Reading an antibody interface on a GNAT family N-acetyltransferase

A glutamine on a helix of the target, a GNAT family N-acetyltransferase from an Actinomycetes bacterium, offers a binder two things: an amide to hydrogen bond with and a short carbon chain to lean against. Its neighbours are largely nonpolar. Every structure and binding effect described here is computed, and none has been measured.

Target sequence: MTDVRGAEISIDQLQASEHDEALAVLARAFWPDPVFGFFAKTRVQEHQMLPGAFGAFVADAAPFDKCWAARAGDRVVGAAIWVPPGEMPRTKSREAMLQLRVARLLINGRNRMRGINLLAAVDKVHPHEPHWYLALLGTDPLVQGRGAGGRLLQPVLNIADNDGVLAYLETQKPENIAFYSRHGFTVADEISIEGSPTVWTMRREPR

Starting antibody Fv: VH: QVQLVQSGAEVRKPGASVKVSCKASGDTFGIDFISWVRQAPGQGLEWMGGIIELFGTTNYAQAFQGRVTITANESTSTAYMELSSLRSEDTAIYYCARDRFPDIDASYWGAGTLVTVSS VL: DIQMTQSPSTLSASIGDRVTITCRASEGISNYLAWYQQKPGKAPKLLIYKASSLQSGAPSRFSGSGSGTDFTLTISSLQPDDFATYYCQQAYSLPMTFGGGTKLEIK

Backbone model:
Amino acid sequence: MTDVRGAEISIDQLQASEHDEALAVLARAFWPDPVFGFFAKTRVQEHQMLPGAFGAFVADAAPFDKCWAARAGDRVVGAAIWVPPGEMPRTKSREAMLQLRVARLLINGRNRMRGINLLAAVDKVHPHEPHWYLALLGTDPLVQGRGAGGRLLQPVLNIADNDGVLAYLETQKPENIAFYSRHGFTVADEISIEGSPTVWTMRREPR
Amino acid sequence: QVQLVQSGAEVRKPGASVKVSCKASGDTFGIDFISWVRQAPGQGLEWMGGIIELFGTTNYAQAFQGRVTITANESTSTAYMELSSLRSEDTAIYYCARDRFPDIDASYWGAGTLVTVSS
Amino acid sequence: DIQMTQSPSTLSASIGDRVTITCRASEGISNYLAWYQQKPGKAPKLLIYKASSLQSGAPSRFSGSGSGTDFTLTISSLQPDDFATYYCQQAYSLPMTFGGGTKLEIK
């Protein structure tokens, strides 16, 4: 018997002790993914890459303490990982640490040169004015369709509105464009390189 | 065992450029941070810059910004350092080093390349 | 940039002495500090990483301590092979930086 009535979903800050649980949720939410699938030799390798890749991004963002969890009871069922204004683009040291963590995942994959070119193209258009950066957003497939993703955005979007600061993200799943548009994001760039997945950037002006 | 083999000694005139190579033999090229460090006669060690081979991402010390170019070729397991607009004070031994920044828990150094800048 | 101040610049000592060399960072670097030994005409050789971890093959008479801004390399009983120049290096942030070196000479 499924719990179709479900526990009420609450939104609160993600605790450091919950990072591994959040990585598992994000991995389930993203797989299969056009970009990670492009790097992976097999679907199994893609699945194995996701926790490591998300771990690298969470390790970079976690010191800023701008991560939120969606919880059903005491279970993490969603996460939003943000980097605050002034902290993107990354410093040289942060970028080097991130790249070294990710390099281990990519060296045994495929499409490495094309994939690196794609990542460089995405990085090139990253805003330099102050902005909130949504690094990762995902909800457990078991709770999708209950509005948890939108609720995970709201704590930071409210701060951004109060502070008059834009929000920014990249997405590689075209179906997510409509979702982000409902929360005030509009497509800014489409990065389309022959033989590589398409990535969209989206911006949200403060209200 | 990783060995780093550097190109041979160079003599240059002021205003010229020099390019030093560093070829890795042994394990796992591409996932390490490759640094270039110089040492003038009787002086200490001076970090010049580095590269993450897989991504081609470079970082340069401010003193060398605009004069140094660091590159890598994964297919040949070779890193390069080019220093332009040479001056007599650039006379030094130039080392390449590979490590696992930030921990530096496996550090491998080349034997060094003497670059002499004289008129 | 993080400045590394190493002292003393020169140290005279006798075989059997306990020797300490210090390194101070201009800002906190946690434990991302390495110690190198360099002999004339040779490349630097890693002795200590992460402030206190002895590199495989390095003599057990070498030890490192410290975290944050203040670090120490200790040689418990100086041997003839230990007369060399010693450098600290921070790897906390880019650009990585070296201390000025300590030349350890026979007294």

HC and LC mark the binder's heavy and light chains, each numbered sequentially. At the start, HC Thr57 hydrogen bonds to that glutamine, target Gln99, while HC Ile52, Leu54 and Phe55, also in CDR-H2, cover the surrounding surface. Each step edits the parent sequence, meaning the best design so far, and is compared with it.

Step 1. What happens when HC F33I and HC L54V are made together?

Prediction: The variant is predicted to bind far worse. In the parent, HC Phe33 rests on target Leu100 and HC Leu54 on target Ala103 and Ile116. The variant has no reliable pose. The smaller, beta-branched replacements may fall short of these surfaces, but their effects cannot be separated.

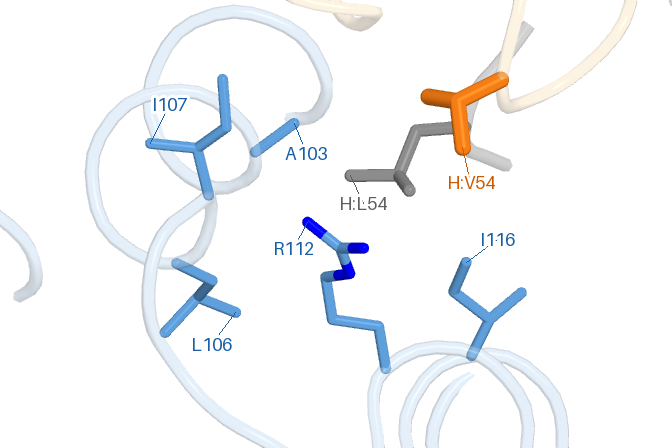
HC L54V near target Ala103 and Ile116, with the old side chain gray, the new one orange and target residues blue. These views use one predicted model apiece and draw its polar contacts as dashes; the text counts only contacts that most of the models share.

Step 2. How does HC F55N, a ring exchanged for a small amide, fare?

Prediction: Predicted binding is reduced. HC Phe55 lies across target Gln99, Ala103, Leu106 and Ile116. The variant cannot be placed with confidence, but asparagine is probably a poor cover for this broad, mostly nonpolar patch.

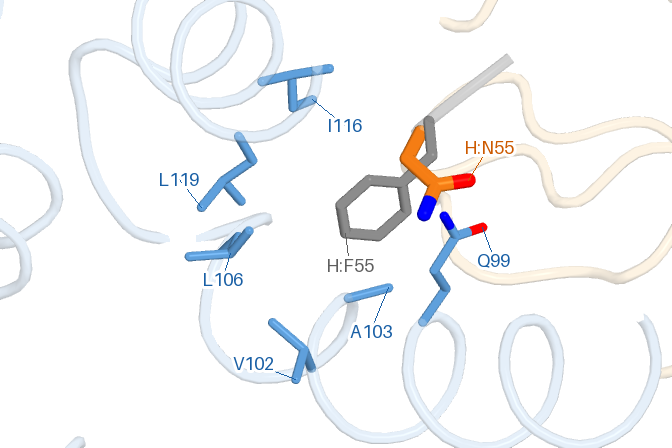
HC F55N laid onto the parent pose, near target Gln99, Ala103, Leu106 and Ile116.

Step 3. What follows from pairing HC I52Y with HC T57N?

Prediction: Predicted binding is greatly reduced. HC Ile52 fits against target Ala96, Gln99 and Leu100, and HC Thr57 supplies the hydrogen bond to Gln99. Crowding or a lost bond could be responsible, though there is no dependable pose to show either.

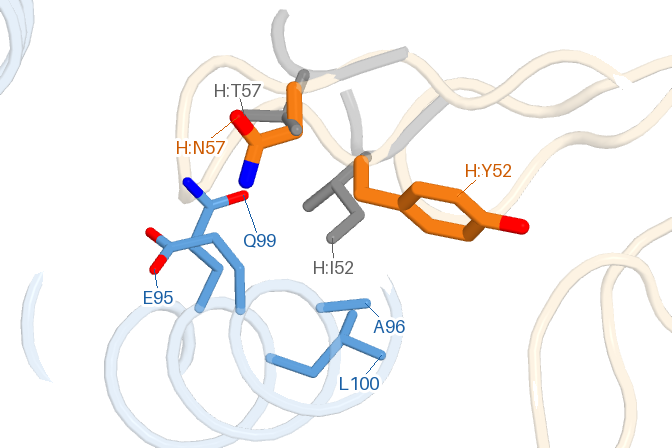
HC I52Y and T57N laid onto the parent pose, near target Ala96, Gln99 and Leu100.

Step 4. What does HC F55T do?

Prediction: This design is predicted to bind worse, and its placement is uncertain. Threonine has a methyl group, but probably cannot span the surface from target Gln99 to Ile116 as the ring does.

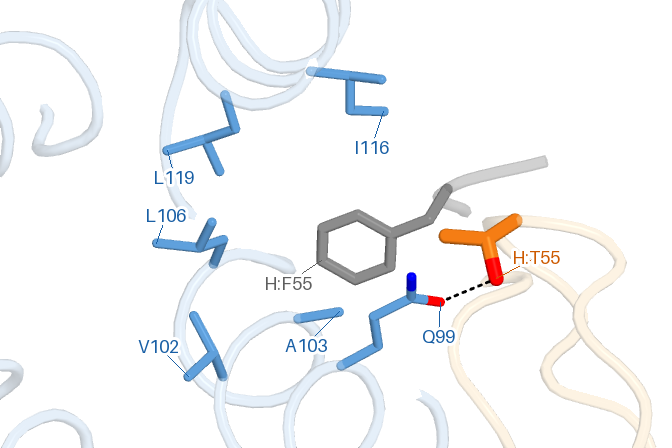
HC F55T with target Gln99, Ala103, Leu106 and Ile116.

Step 5. How does HC I52Y behave on its own?

Prediction: It is predicted to bind far worse, so this edit is damaging even without HC T57N. No trustworthy pose emerges. A plausible reading is that the space against target Ala96 and Leu100 cannot hold a tyrosine ring.

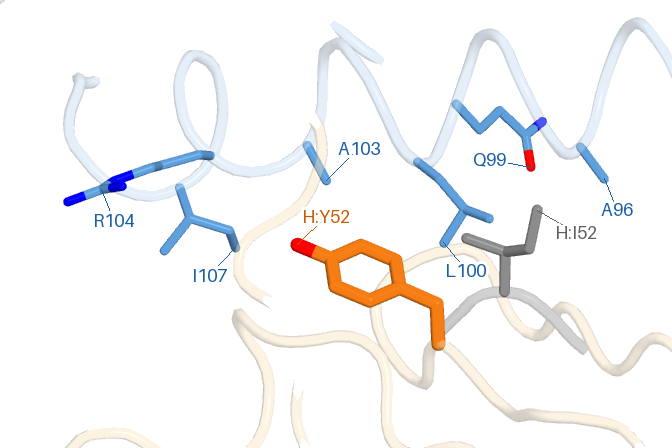
HC I52Y with target Ala96, Gln99 and Leu100.

Step 6. What is the effect of LC S93V, in CDR-L3?

Prediction: Predicted binding is essentially unchanged, and the edit is not kept. LC Ser93 only grazes target Ser93, and valine only grazes target Met97, as suits a peripheral position. HC Ile31 loses its contact with target Ile107 and LC Leu94 its packing against target Ser93, at no evident net cost.

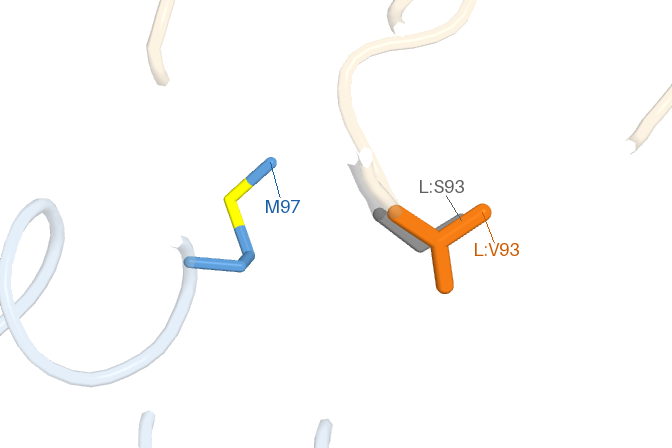
LC S93V near target Met97, with the parent laid onto the new pose.

Step 7. What if HC I52S puts a small hydroxyl side chain against the helix?

Prediction: Predicted binding is reduced, with no reliable pose. Serine probably leaves target Ala96 and Leu100 poorly covered. Taken with the tyrosine result, this suggests that the position needs a medium-sized nonpolar residue.

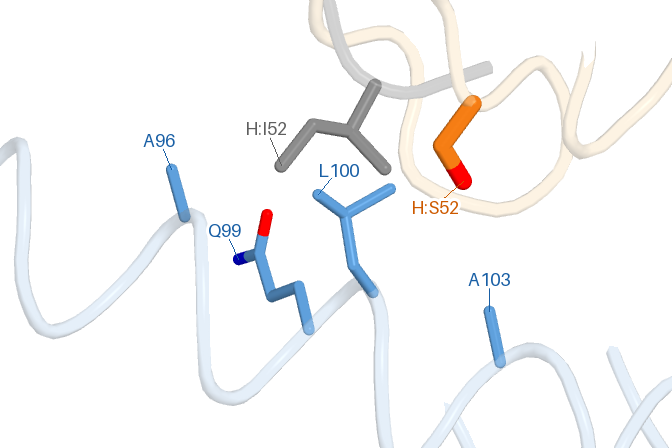
HC I52S with target Ala96, Gln99 and Leu100.

Step 8. How do HC I104V in CDR-H3 and LC M96F in CDR-L3 act together?

Prediction: The pair is predicted to bind better, and both edits enter the parent sequence. Neither old residue touches the target steadily, whereas both new ones meet target Met97 and Leu100. This added nonpolar contact seems to outweigh LC Leu94 losing its backbone hydrogen bond and packing with target Ser93. Neither edit can be credited alone.

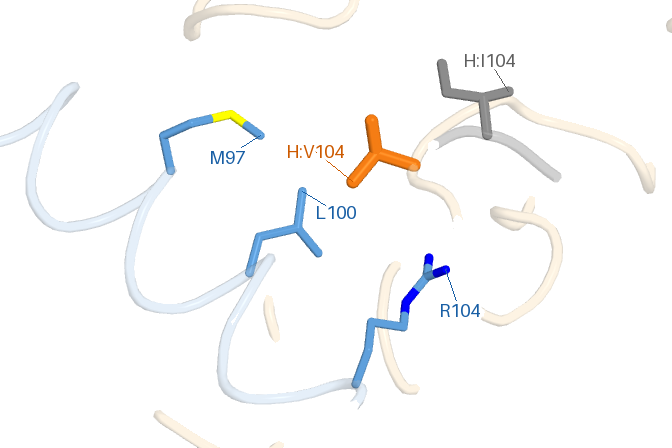
HC I104V near target Met97, Leu100 and Arg104, with the parent laid onto the new pose.

Step 9. What comes of introducing a charge with HC F55E?

Prediction: Predicted binding is sharply reduced. In the current parent, HC Phe55 covers target Gln99, Ala103 and Ile116. The variant's pose is unresolved, but burying a carboxylate there would probably cost its hydration with little in return.

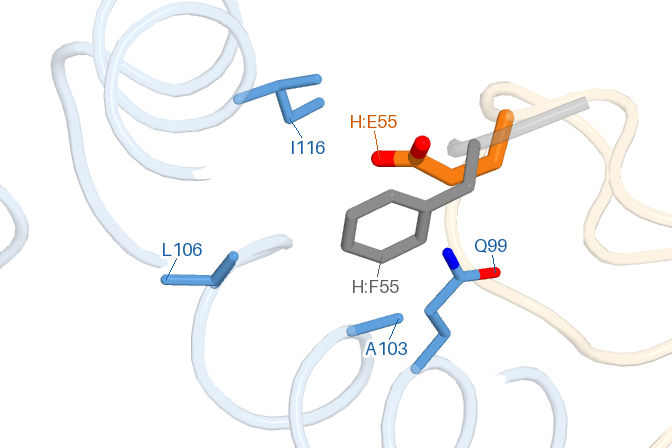
HC F55E laid onto the parent pose, near target Gln99, Ala103 and Ile116.

Step 10. And what of HC F55I, which is nonpolar and branched?

Prediction: It too is predicted to bind far worse. Isoleucine still reaches target Gln99 and Ile116 but misses Ala103, which HC Leu54 also stops touching. Hydrophobicity alone appears insufficient, and the ring's reach and flat shape probably matter.

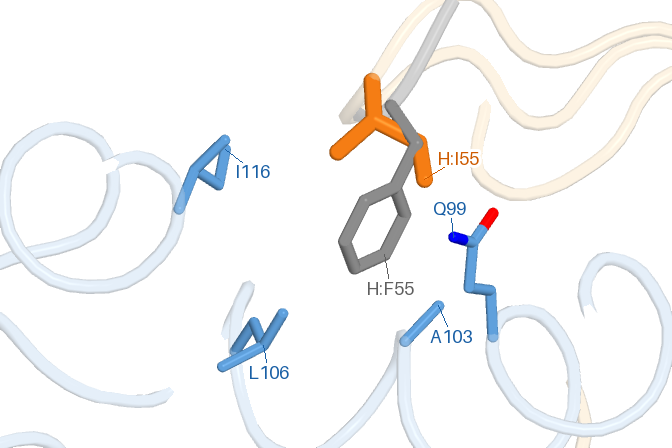
HC F55I with target Gln99, Ala103 and Ile116.

Step 11. What happens when HC F55N is combined with LC L94I?

Prediction: Predicted binding is greatly reduced, and the complex cannot be modelled with confidence. The ring over target Gln99, Ala103 and Ile116 is gone, and LC Leu94, which lies against target Ala96 and Met97, changes shape. HC F55N was already unfavorable alone, so the LC edit's share is unknown.

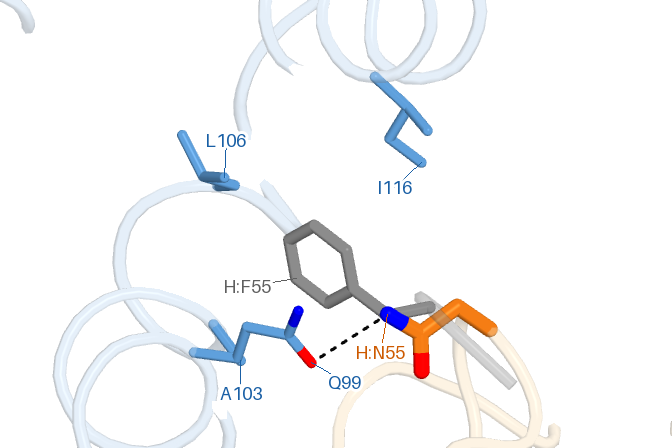
HC F55N with target Gln99, Ala103, Leu106 and Ile116.

Step 12. How does the design respond to HC T57F with LC Y92F?

Prediction: It is predicted to bind far worse. HC Phe57 keeps contact with target Ala96 and reaches Lys92, but gives up threonine's packing and hydrogen bond with Gln99. LC Phe92 retains the backbone hydrogen bond to target Arg101 and adds contact with target Ala59. Elsewhere, HC Leu54 leaves target Ala103 and Leu106, and HC Asn59 loses a hydrogen bond to target Ser93. The new packing apparently fails to repay these losses, though neither edit is tested alone.

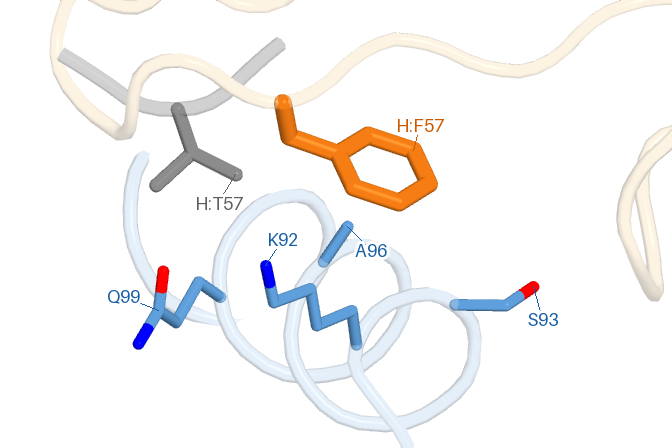
HC T57F with target Lys92, Ala96 and Gln99.

Step 13. What do HC L54Y and HC S107G do together?

Prediction: Predicted binding is improved, and both are carried forward. HC Tyr54 keeps leucine's contacts with target Ala103, Leu106 and Ile116, extends to Phe39 and Arg112, and makes a backbone hydrogen bond with Arg112. That arginine also gains a backbone hydrogen bond with HC Glu53 and a salt bridge with framework HC Glu74, while the bond from HC Asn59 to target Ser93 is lost. HC position 107 has no steady contact before or after. The contacts point toward the larger tyrosine, but glycine could contribute through the shape of CDR-H3.

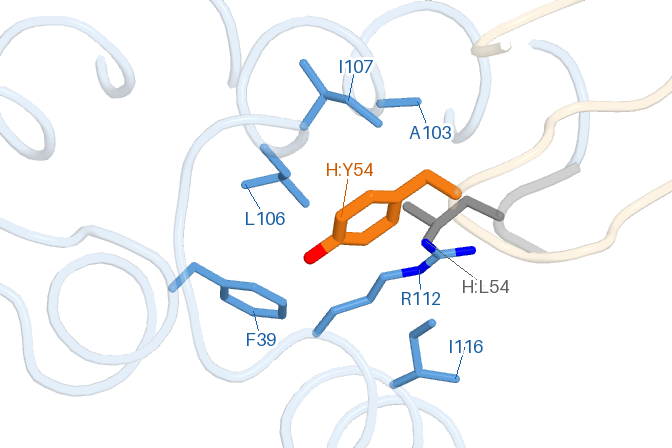
HC L54Y with target Phe39, Leu106, Arg112 and Ile116.

Step 14. What results from enlarging a CDR-L3 residue with LC A91F?

Prediction: The variant is predicted to bind better and becomes the parent sequence. Both side chains only brush target Met97, so direct contact does not explain the gain. Elsewhere, HC Phe29 picks up target Ile107 and Asn108, and HC Phe55 picks up target Val102. HC Tyr54 leaves target Ala103, HC Val104 leaves target Leu100, and HC Asp99 loses its salt bridge with target Arg104. The new ring may act indirectly, by adjusting how the loops sit.

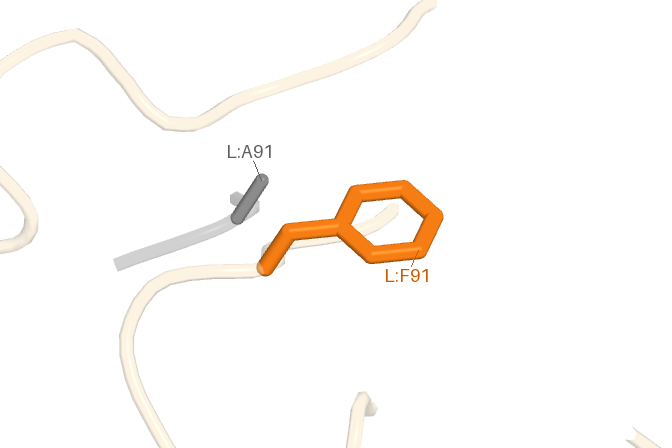
LC A91F, with no target residue close enough to be drawn.

Step 15. What difference does a methyl group make in CDR-H1, through HC G30A?

Prediction: Predicted binding is reduced. HC Gly30 lightly touches target Arg104 and Ile107, alanine makes no lasting contact, and neighbouring HC Phe29 loses target Asn108. Glycine may permit a backbone shape that alanine disfavors.

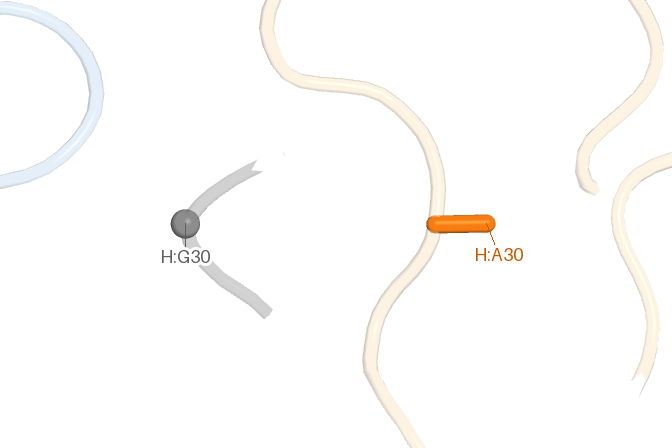
HC G30A, with the parent laid onto the new pose and no target residue near enough to be drawn.

Step 16. How do HC F55L and LC S93Y fare together?

Prediction: They are predicted to bind far worse. HC Phe55 covers target Gln99, Val102, Ala103 and Ile116, while leucine keeps only Gln99. LC Tyr93 settles against target Ser93, Arg94 and Met97, where serine made only glancing contact. The pose shifts, and LC Tyr92 gains a backbone hydrogen bond to target Arg101. However, HC Phe29 loses target Asn108, HC Ile52 loses target Ala96, and HC Glu53 loses its bond to target Arg112. The LC gains seem too small to offset the HC losses, whichever edit drives the shift.

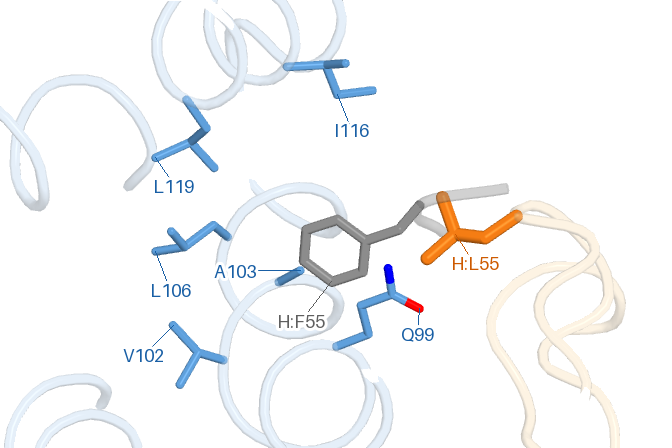
HC F55L with target Gln99, Val102, Ala103 and Ile116.

The best design overall is the one from step 14, carrying HC L54Y, I104V and S107G with LC A91F and M96F. It is predicted to bind far better than the start, and its interface is modelled with confidence.

Final sequence: VH: QVQLVQSGAEVRKPGASVKVSCKASGDTFGIDFISWVRQAPGQGLEWMGGIIEYFGTTNYAQAFQGRVTITANESTSTAYMELSSLRSEDTAIYYCARDRFPDVDAGYWGAGTLVTVSS VL: DIQMTQSPSTLSASIGDRVTITCRASEGISNYLAWYQQKPGKAPKLLIYKASSLQSGAPSRFSGSGSGTDFTLTISSLQPDDFATYYCQQFYSLPFTFGGGTKLEIK

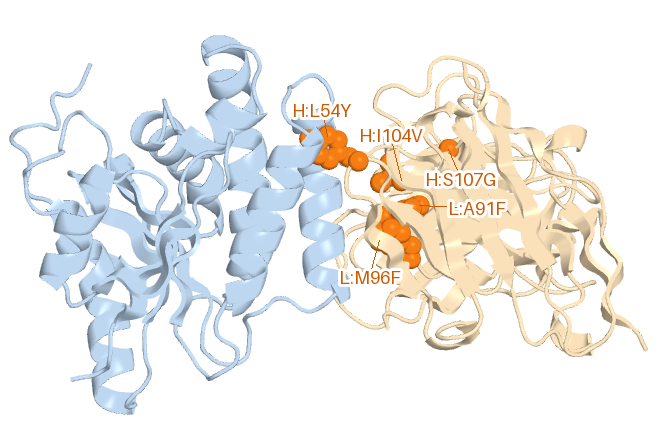
The whole final complex, with the target pale blue, the binder pale orange and side chains that differ from the start as orange spheres.

The predictions favor a binder that covers this target's helical surface with closely fitted nonpolar side chains, led by CDR-H2. They favor phenylalanine at HC 55 over target Gln99, Val102, Ala103 and Ile116, and a medium aliphatic residue at HC 52 against target Ala96 and Leu100. Paired edits, which are less conclusive, support a small hydrogen-bonding residue at HC 57 for target Gln99 and tyrosine at HC 54 reaching target Arg112, which HC Glu53 and Glu74 also hold.

Beyond that loop, the favored design surrounds target Leu100 with the rings of HC Phe33, HC Phe101 and LC Phe96, the last also covering target Met97. It has phenylalanine at LC 91 and glycine at HC 30, probably for loop shape. The predictions argue against polar, charged or aliphatic replacements at HC 55, against a bulky ring or a small polar residue at HC 52, against shrinking HC 33 and 54 together, and against gaining contacts at the edge at the expense of those made by CDR-H2.